A phenylalanine flanked by leucine, methionine and charged side chains marks this site on RNA polymerase subunit sigma-24 from Planctomycetota. The starting design is a 67-residue minibinder that meets it with its second and third helices.

Target sequence, possibly one domain of the protein: MKVARERDRRAWMSDIVDRYEGPLVRYAARITGDLHLAGDVVQETFLRLCRKEERDEEDHIAEWLFTVCRNRAIDALRRGKYRRSLNGAEPPETAVSSPDTIGKREEEDRMVKELEQLPKPQQEVLRLKFQEGLSYREIGRITGNSVTNVGFLIHTGLKRLRERLAGADLTPST

Starting binder: SGAEEAVYAAIRTTIETLKAEGLMPAQSADELLDDLEKLRKDPDGMPEAIIMAQFLRIYIERVEAAQ

Predicted starting complex, target first:
Amino acid sequence: MKVARERDRRAWMSDIVDRYEGPLVRYAARITGDLHLAGDVVQETFLRLCRKEERDEEDHIAEWLFTVCRNRAIDALRRGKYRRSLNGAEPPETAVSSPDTIGKREEEDRMVKELEQLPKPQQEVLRLKFQEGLSYREIGRITGNSVTNVGFLIHTGLKRLRERLAGADLTPST
Amino acid sequence: SGAEEAVYAAIRTTIETLKAEGLMPAQSADELLDDLEKLRKDPDGMPEAIIMAQFLRIYIERVEAAQ
Repeated sequence: MKVARERDRRAWMSDIVDRYEGPLVRYAARITGDLHLAGDVVQETFLRLCRKEERDEEDHIAEWLFTVCRNRAIDALRRGKYRRSLNGAEPPETAVSSPDTIGKREEEDRMVKELEQLPKPQQEVLRLKFQEGLSYREIGRITGNSVTNVGFLIHTGLKRLRERLAGADLTPST
Repeated sequence: SGAEEAVYAAIRTTIETLKAEGLMPAQSADELLDDLEKLRKDPDGMPEAIIMAQFLRIYIERVEAAQ
């Protein structure tokens, strides 16, 4: 049974990597501001999954992956900021490109750009909810927020996005 | 208004379809349906509902591209 279980785990692992690598890289890149660091973070996240001895319920694997990814991304960001501080140079303000912006419609591009202007907590919960399809409970556990505060951040973020998009529409071309 | 009720109904149908097709986890979809109903009852809820609809369009494109 050990060989059949090991083969099944490899197939399951391959499916998880295929499903979550892109989402996790996007998420980590938003935290680190650096695609190379994000790639390292996601690689470490999957290495930790490989070493995980318990088979989790598939319903909770996304929560686990994003939690580990978030923690590793924050650690990587802190190490990167410490290094830059010791070097005394401020890094160039090059925005990390979203890997999913290619081929998007103009309307969606405008909303994505406005989303980037929101306070970080609002951005994070909105992306986890609407881009990754996570529940309020899962988002709360990933981010260390209560379910109530997740709901507040989401509704506040939606309202602020609407206000920003309406303001852009109020500028006449004449 | 009748036009606003049609918009809420379209968003609801979109979420229900994502749930029924397994493209969005049931718990996440049910939370959005609850949120949508709260927005429908709020006289100022339509702007947030419109943004929710835009996020749902992006979500659909992502899950369809993953297939």

Every structure and effect described here is predicted, and none rests on a binding measurement.

## Trial 1: Positions 48, 51 and 57

What does Glu48Tyr + Ile51Met + Arg57Pro do to the starting design?

Predicted binding is weaker, and no reliable pose emerges. Originally, Glu48 hydrogen-bonds to target His155, Ile51 lies against target Leu158, Leu161 and Arg162, and Arg57 pairs with target Glu107. Proline may disrupt helix 3, but the three effects cannot be separated.

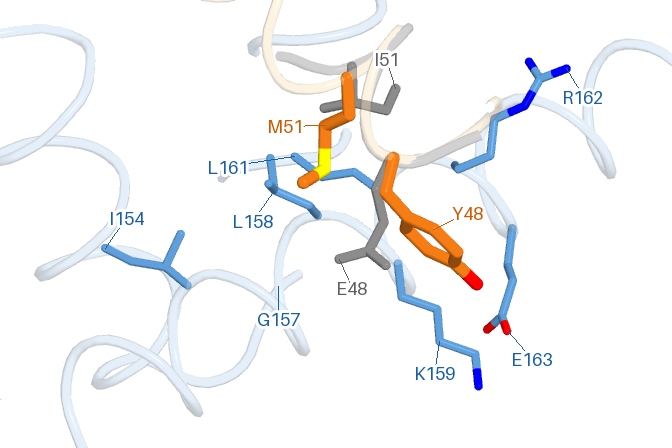
Glu48Tyr and Ile51Met overlaid on the earlier pose near target Leu158 and Arg162, with old side chains gray, new ones orange and target residues blue. Dashes in these pictures mark polar contacts in a single prediction; the discussion ignores those that don't recur across predictions.

## Trial 2: Position 55

How does Phe55Ser fare in helix 3?

It brings a predicted loss. Phe55 rests among target Met111, Phe130, Leu158 and Leu161, a hydrophobic patch that small, polar serine probably cannot cover. The variant's placement is uncertain.

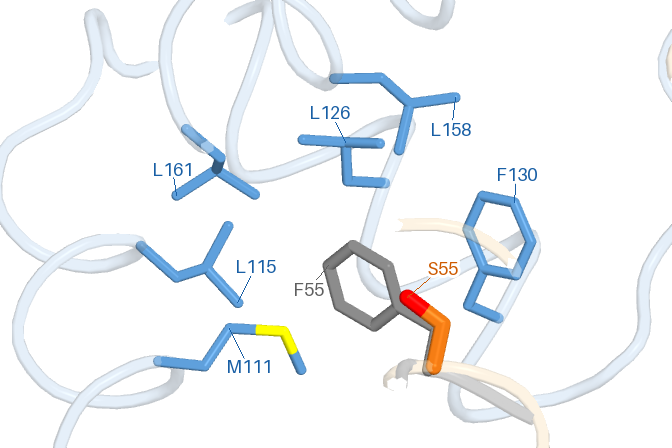
Phe55Ser overlaid on the earlier pose, among target Met111, Phe130 and Leu158.

## Trial 3: Position 27

What follows from Gln27Glu in helix 2?

Predicted binding is stronger, making this the current lead. Glutamate keeps glutamine's contact with target Ser135 and adds a salt bridge to target Arg137, the likely source of the gain.

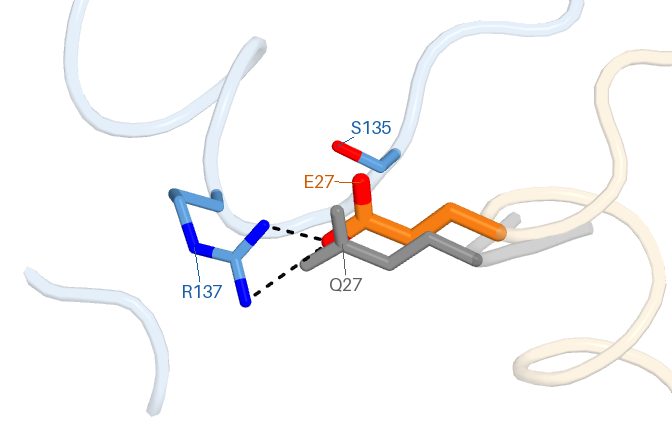
Gln27Glu beside target Ser135 and Arg137.

## Trial 4: Position 28

What happens next door with Ser28Arg?

The predicted loss is large. Ser28 hydrogen-bonds to target Lys129 and the backbone of loop residues Gly133 and Leu134. Arginine may be too long for that close fit, though there is no dependable pose to confirm it.

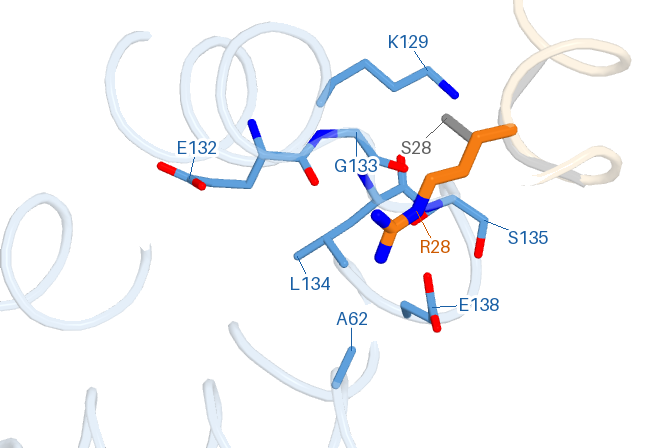
Ser28Arg overlaid on the earlier pose, near target Lys129, Gly133 and Leu134.

## Trial 5: Positions 28, 55 and 61

How does Ser28Gln + Phe55Ile + Glu61Arg compare with the current lead?

Predicted binding is much weaker, with no trustworthy pose. Arg61 could relieve Glu61's repulsion from target Glu108, but the binder also gives up its loop-binding serine and the ring against target Phe130. No single change can be blamed.

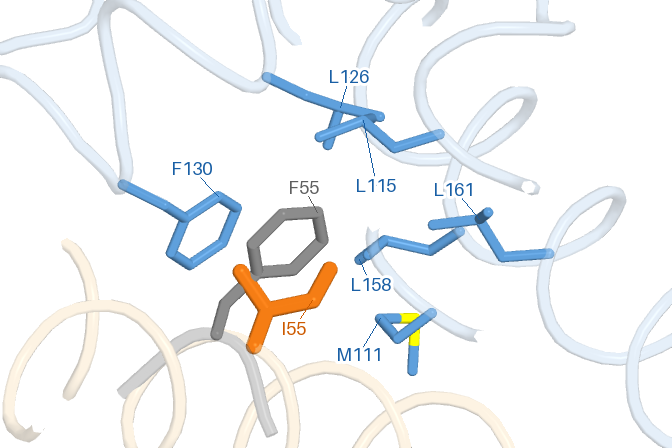
Phe55Ile among target Met111, Leu115 and Phe130.

## Trial 6: Position 28

Where does Ser28Met leave the design?

It ends up with weaker predicted binding. Methionine trades serine's hydrogen bonds for packing against target Gln131, Glu132 and Gly133. The binder shifts and Glu27 loses its bridge to target Arg137, suggesting that serine helps position helix 2.

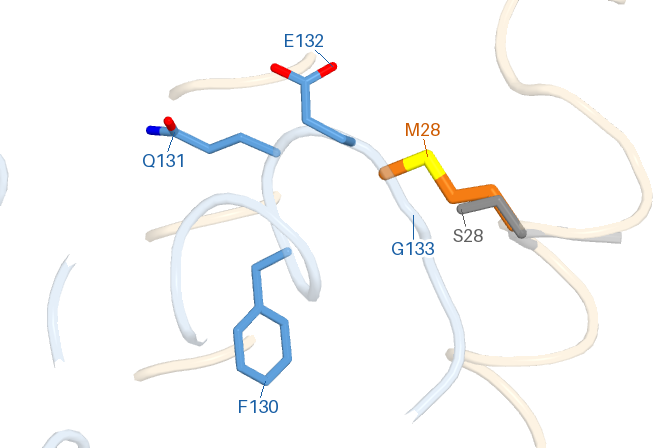
Ser28Met near target Gln131, Glu132 and Gly133, with the old binder overlaid on the new pose.

## Trial 7: Position 55

What is the effect of Phe55Met?

A predicted gain carries Met55 into the current lead. It keeps the ring's contacts with target Met111 and Phe130 but leaves the surrounding leucines, while binder Tyr59 now reaches Phe130. A flexible hydrophobic chain may let the helix settle better despite touching less itself.

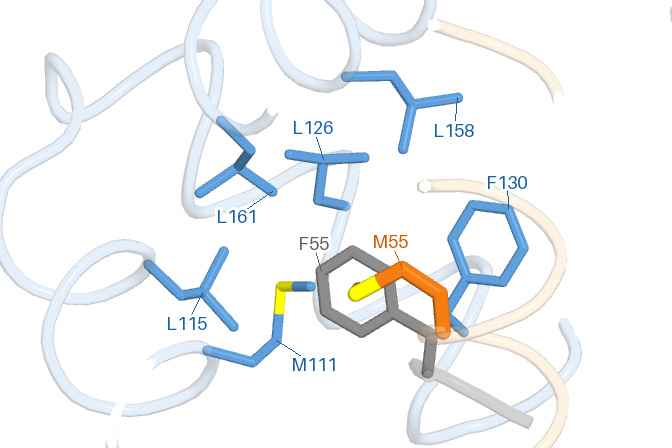
Phe55Met with target Met111, Phe130 and nearby leucines.

## Trial 8: Positions 27 and 32

How does helix 2 respond to Glu27Lys + Leu32Lys?

Predicted binding is far weaker, and the pose is unresolved. Glu27 pairs with target Arg137, while Leu32 leans on target Lys129 and Phe130. Both lysines would put positive charge near positive charge, a plausible joint cause.

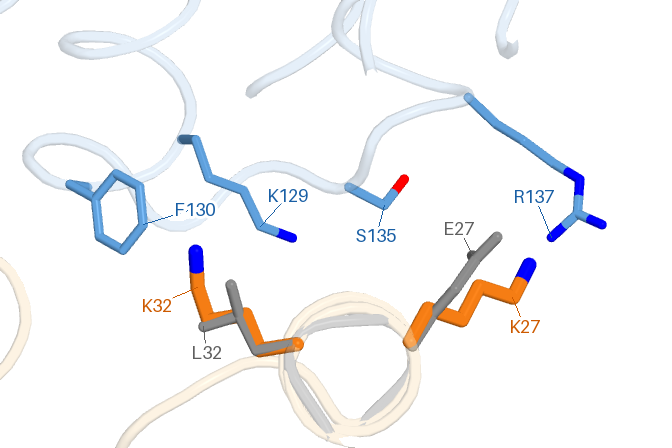
Glu27Lys + Leu32Lys overlaid on the earlier pose, near target Lys129, Phe130 and Arg137.

## Trial 9: Positions 35 and 52

What comes of Asp35Pro + Met52Gln?

A large predicted loss results. Proline lacks Asp35's hydrogen bond and packing with target Tyr136, while Gln52, like methionine, touches target Phe130. Binder Ser28 and Glu48 also lose hydrogen bonds. A distorted helix 2, a polar group against the ring, or both could be responsible.

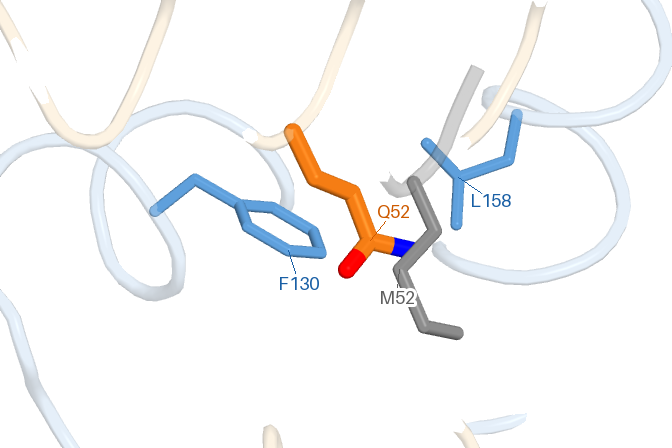
Met52Gln near target Phe130 and Leu158.

## Trial 10: Position 27

What does Glu27Lys do alone?

It weakens predicted binding. The contact with target Ser135 survives, but the salt bridge to target Arg137 disappears. Together with trial 3, this points to a preference for negative charge here.

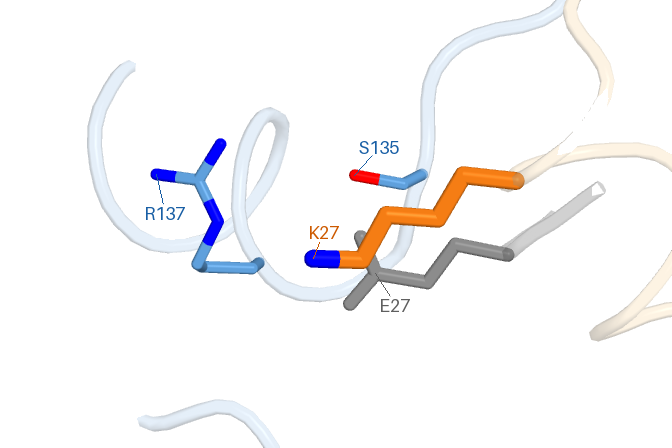
Glu27Lys beside target Ser135 and Arg137.

## Trial 11: Position 48

Does shortening a side chain through Glu48Asp matter?

Yes, predicted binding is weaker. Glutamate hydrogen-bonds to target His155 and lies against it and Leu158, whereas aspartate forms a salt bridge with target Arg162. The new pairing apparently cannot make up for the lost reach.

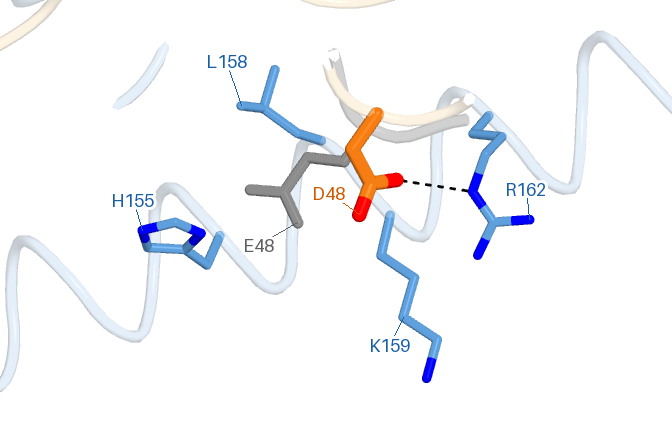
Glu48Asp with target His155, Leu158 and Arg162.

## Trial 12: Positions 48 and 52

How does Glu48Tyr + Met52Trp turn out?

The pair yields a predicted gain and joins the current lead. Tyr48 gives up target His155, lies along Leu158, Lys159 and Arg162, and hydrogen-bonds to that arginine. Trp52 takes over methionine's contact with target Phe130. Broader aromatic surfaces may pack better, although this trial cannot divide the credit.

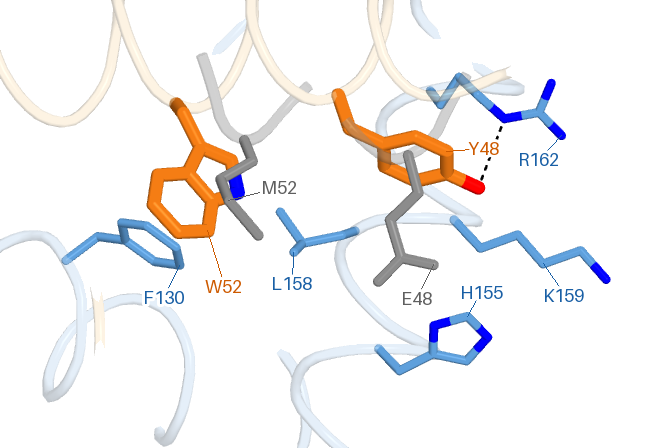
Glu48Tyr + Met52Trp with target Phe130, Leu158, Lys159 and Arg162.

## Trial 13: Position 52

What if Trp52Met restores the original residue?

Predicted binding becomes much weaker. Methionine only grazes target Phe130, where tryptophan sits against it. With Tyr48 present, the large ring therefore seems important for filling this space.

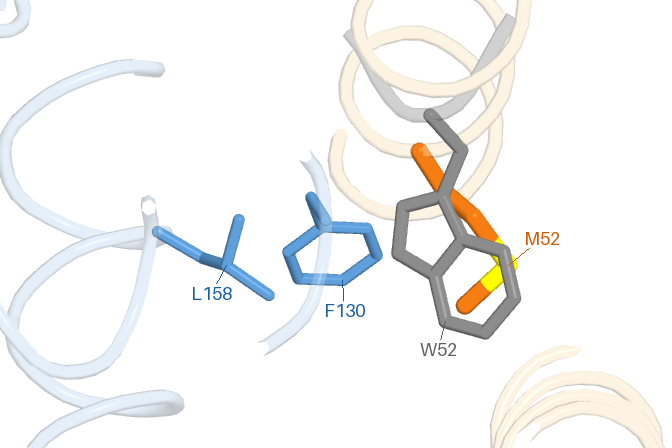
Trp52Met near target Phe130 and Leu158.

## Trial 14: Position 39

What does Leu39Tyr do in helix 2?

It causes a large predicted loss. Leucine has no lasting target contact, and tyrosine merely brushes target His155 and Leu158. Binder Trp52 gains Leu158, but Tyr48 loses its hydrogen bond to target Arg162 and Met55 leaves target Leu115. The extra bulk may unsettle neighboring packing.

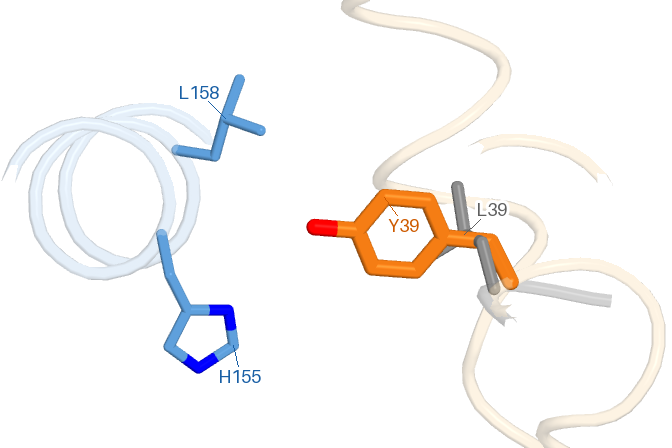
Leu39Tyr near target His155 and Leu158.

## Trial 15: Position 48

How does Tyr48Gln compare?

Its predicted binding is far weaker. Glutamine recovers the hydrogen bond to target His155 and still touches Lys159, but loses Leu158 and Arg162. Tyrosine's packing along that target helix appears to be worth more than the recovered bond.

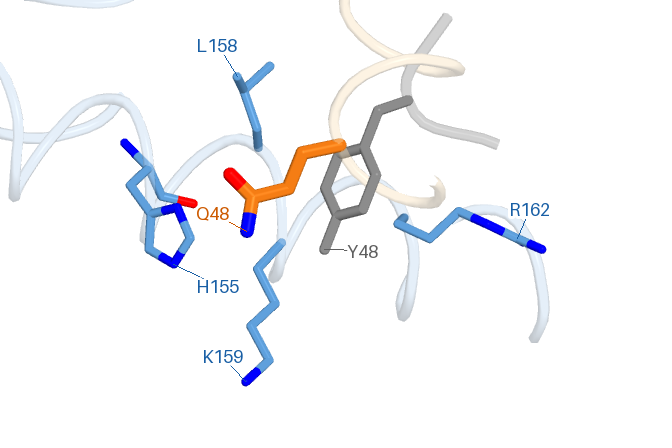
Tyr48Gln with target His155, Leu158, Lys159 and Arg162.

## Trial 16: Positions 50, 60 and 62

What results from Ile50Met + Ile60Val + Arg62Asn in helix 3?

Predicted binding is stronger, and all three changes are kept. Positions 50 and 60 make no consistent target contact before or after. Asn62 gives up arginine's contact with target Gln131 and salt bridge to Glu132, and rests against target Arg26 without the former charge repulsion. That relief may help, but its share is not isolated.

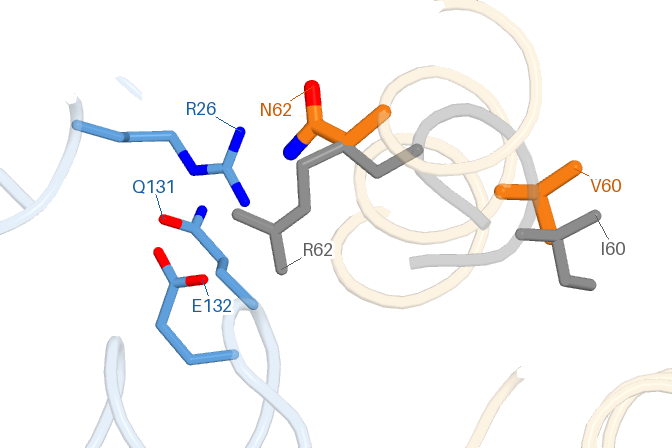
Arg62Asn and Ile60Val, with target Arg26, Gln131 and Glu132.

## The resulting design

The best design overall comes from trial 16 and carries Gln27Glu + Glu48Tyr + Ile50Met + Met52Trp + Phe55Met + Ile60Val + Arg62Asn. Its predicted binding is far stronger than the starting design's, and its interface is modelled with confidence.

Final binder: SGAEEAVYAAIRTTIETLKAEGLMPAESADELLDDLEKLRKDPDGMPYAMIWAQMLRIYVENVEAAQ

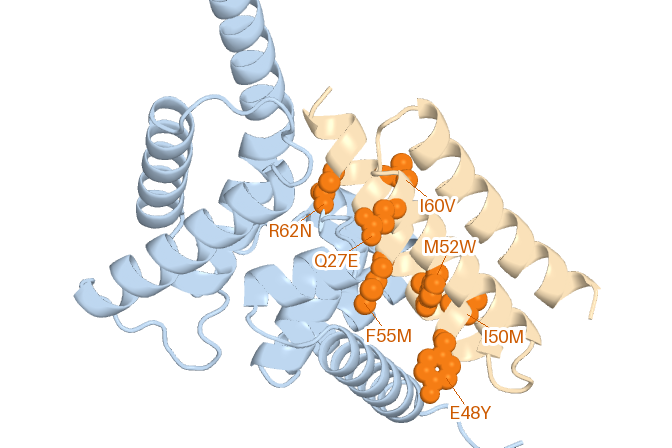
The final complex, with the target pale blue, the binder pale orange and side chains that differ from the start as orange spheres.

## What the target wants

On binder helix 2, the predictions favor an acid at position 27 facing target Arg137, and a small hydrogen-bonding serine at 28 against the target loop. Binder Glu31, Leu32 and Asp35 hold contacts around target Lys129, Phe130 and Tyr136, though none is tested alone.

On helix 3, they favor tyrosine at 48 along target Leu158, Lys159 and Arg162, together with tryptophan at 52 against target Phe130. Position 55 does best with flexible, hydrophobic methionine, and a neutral residue at 62 may suit target Arg26.

They argue against long side chains at binder position 28, lysine at 27, serine at 55, aspartate or glutamine at 48, and tyrosine at 39. Prolines within either helix also look risky, although they appear only alongside other changes.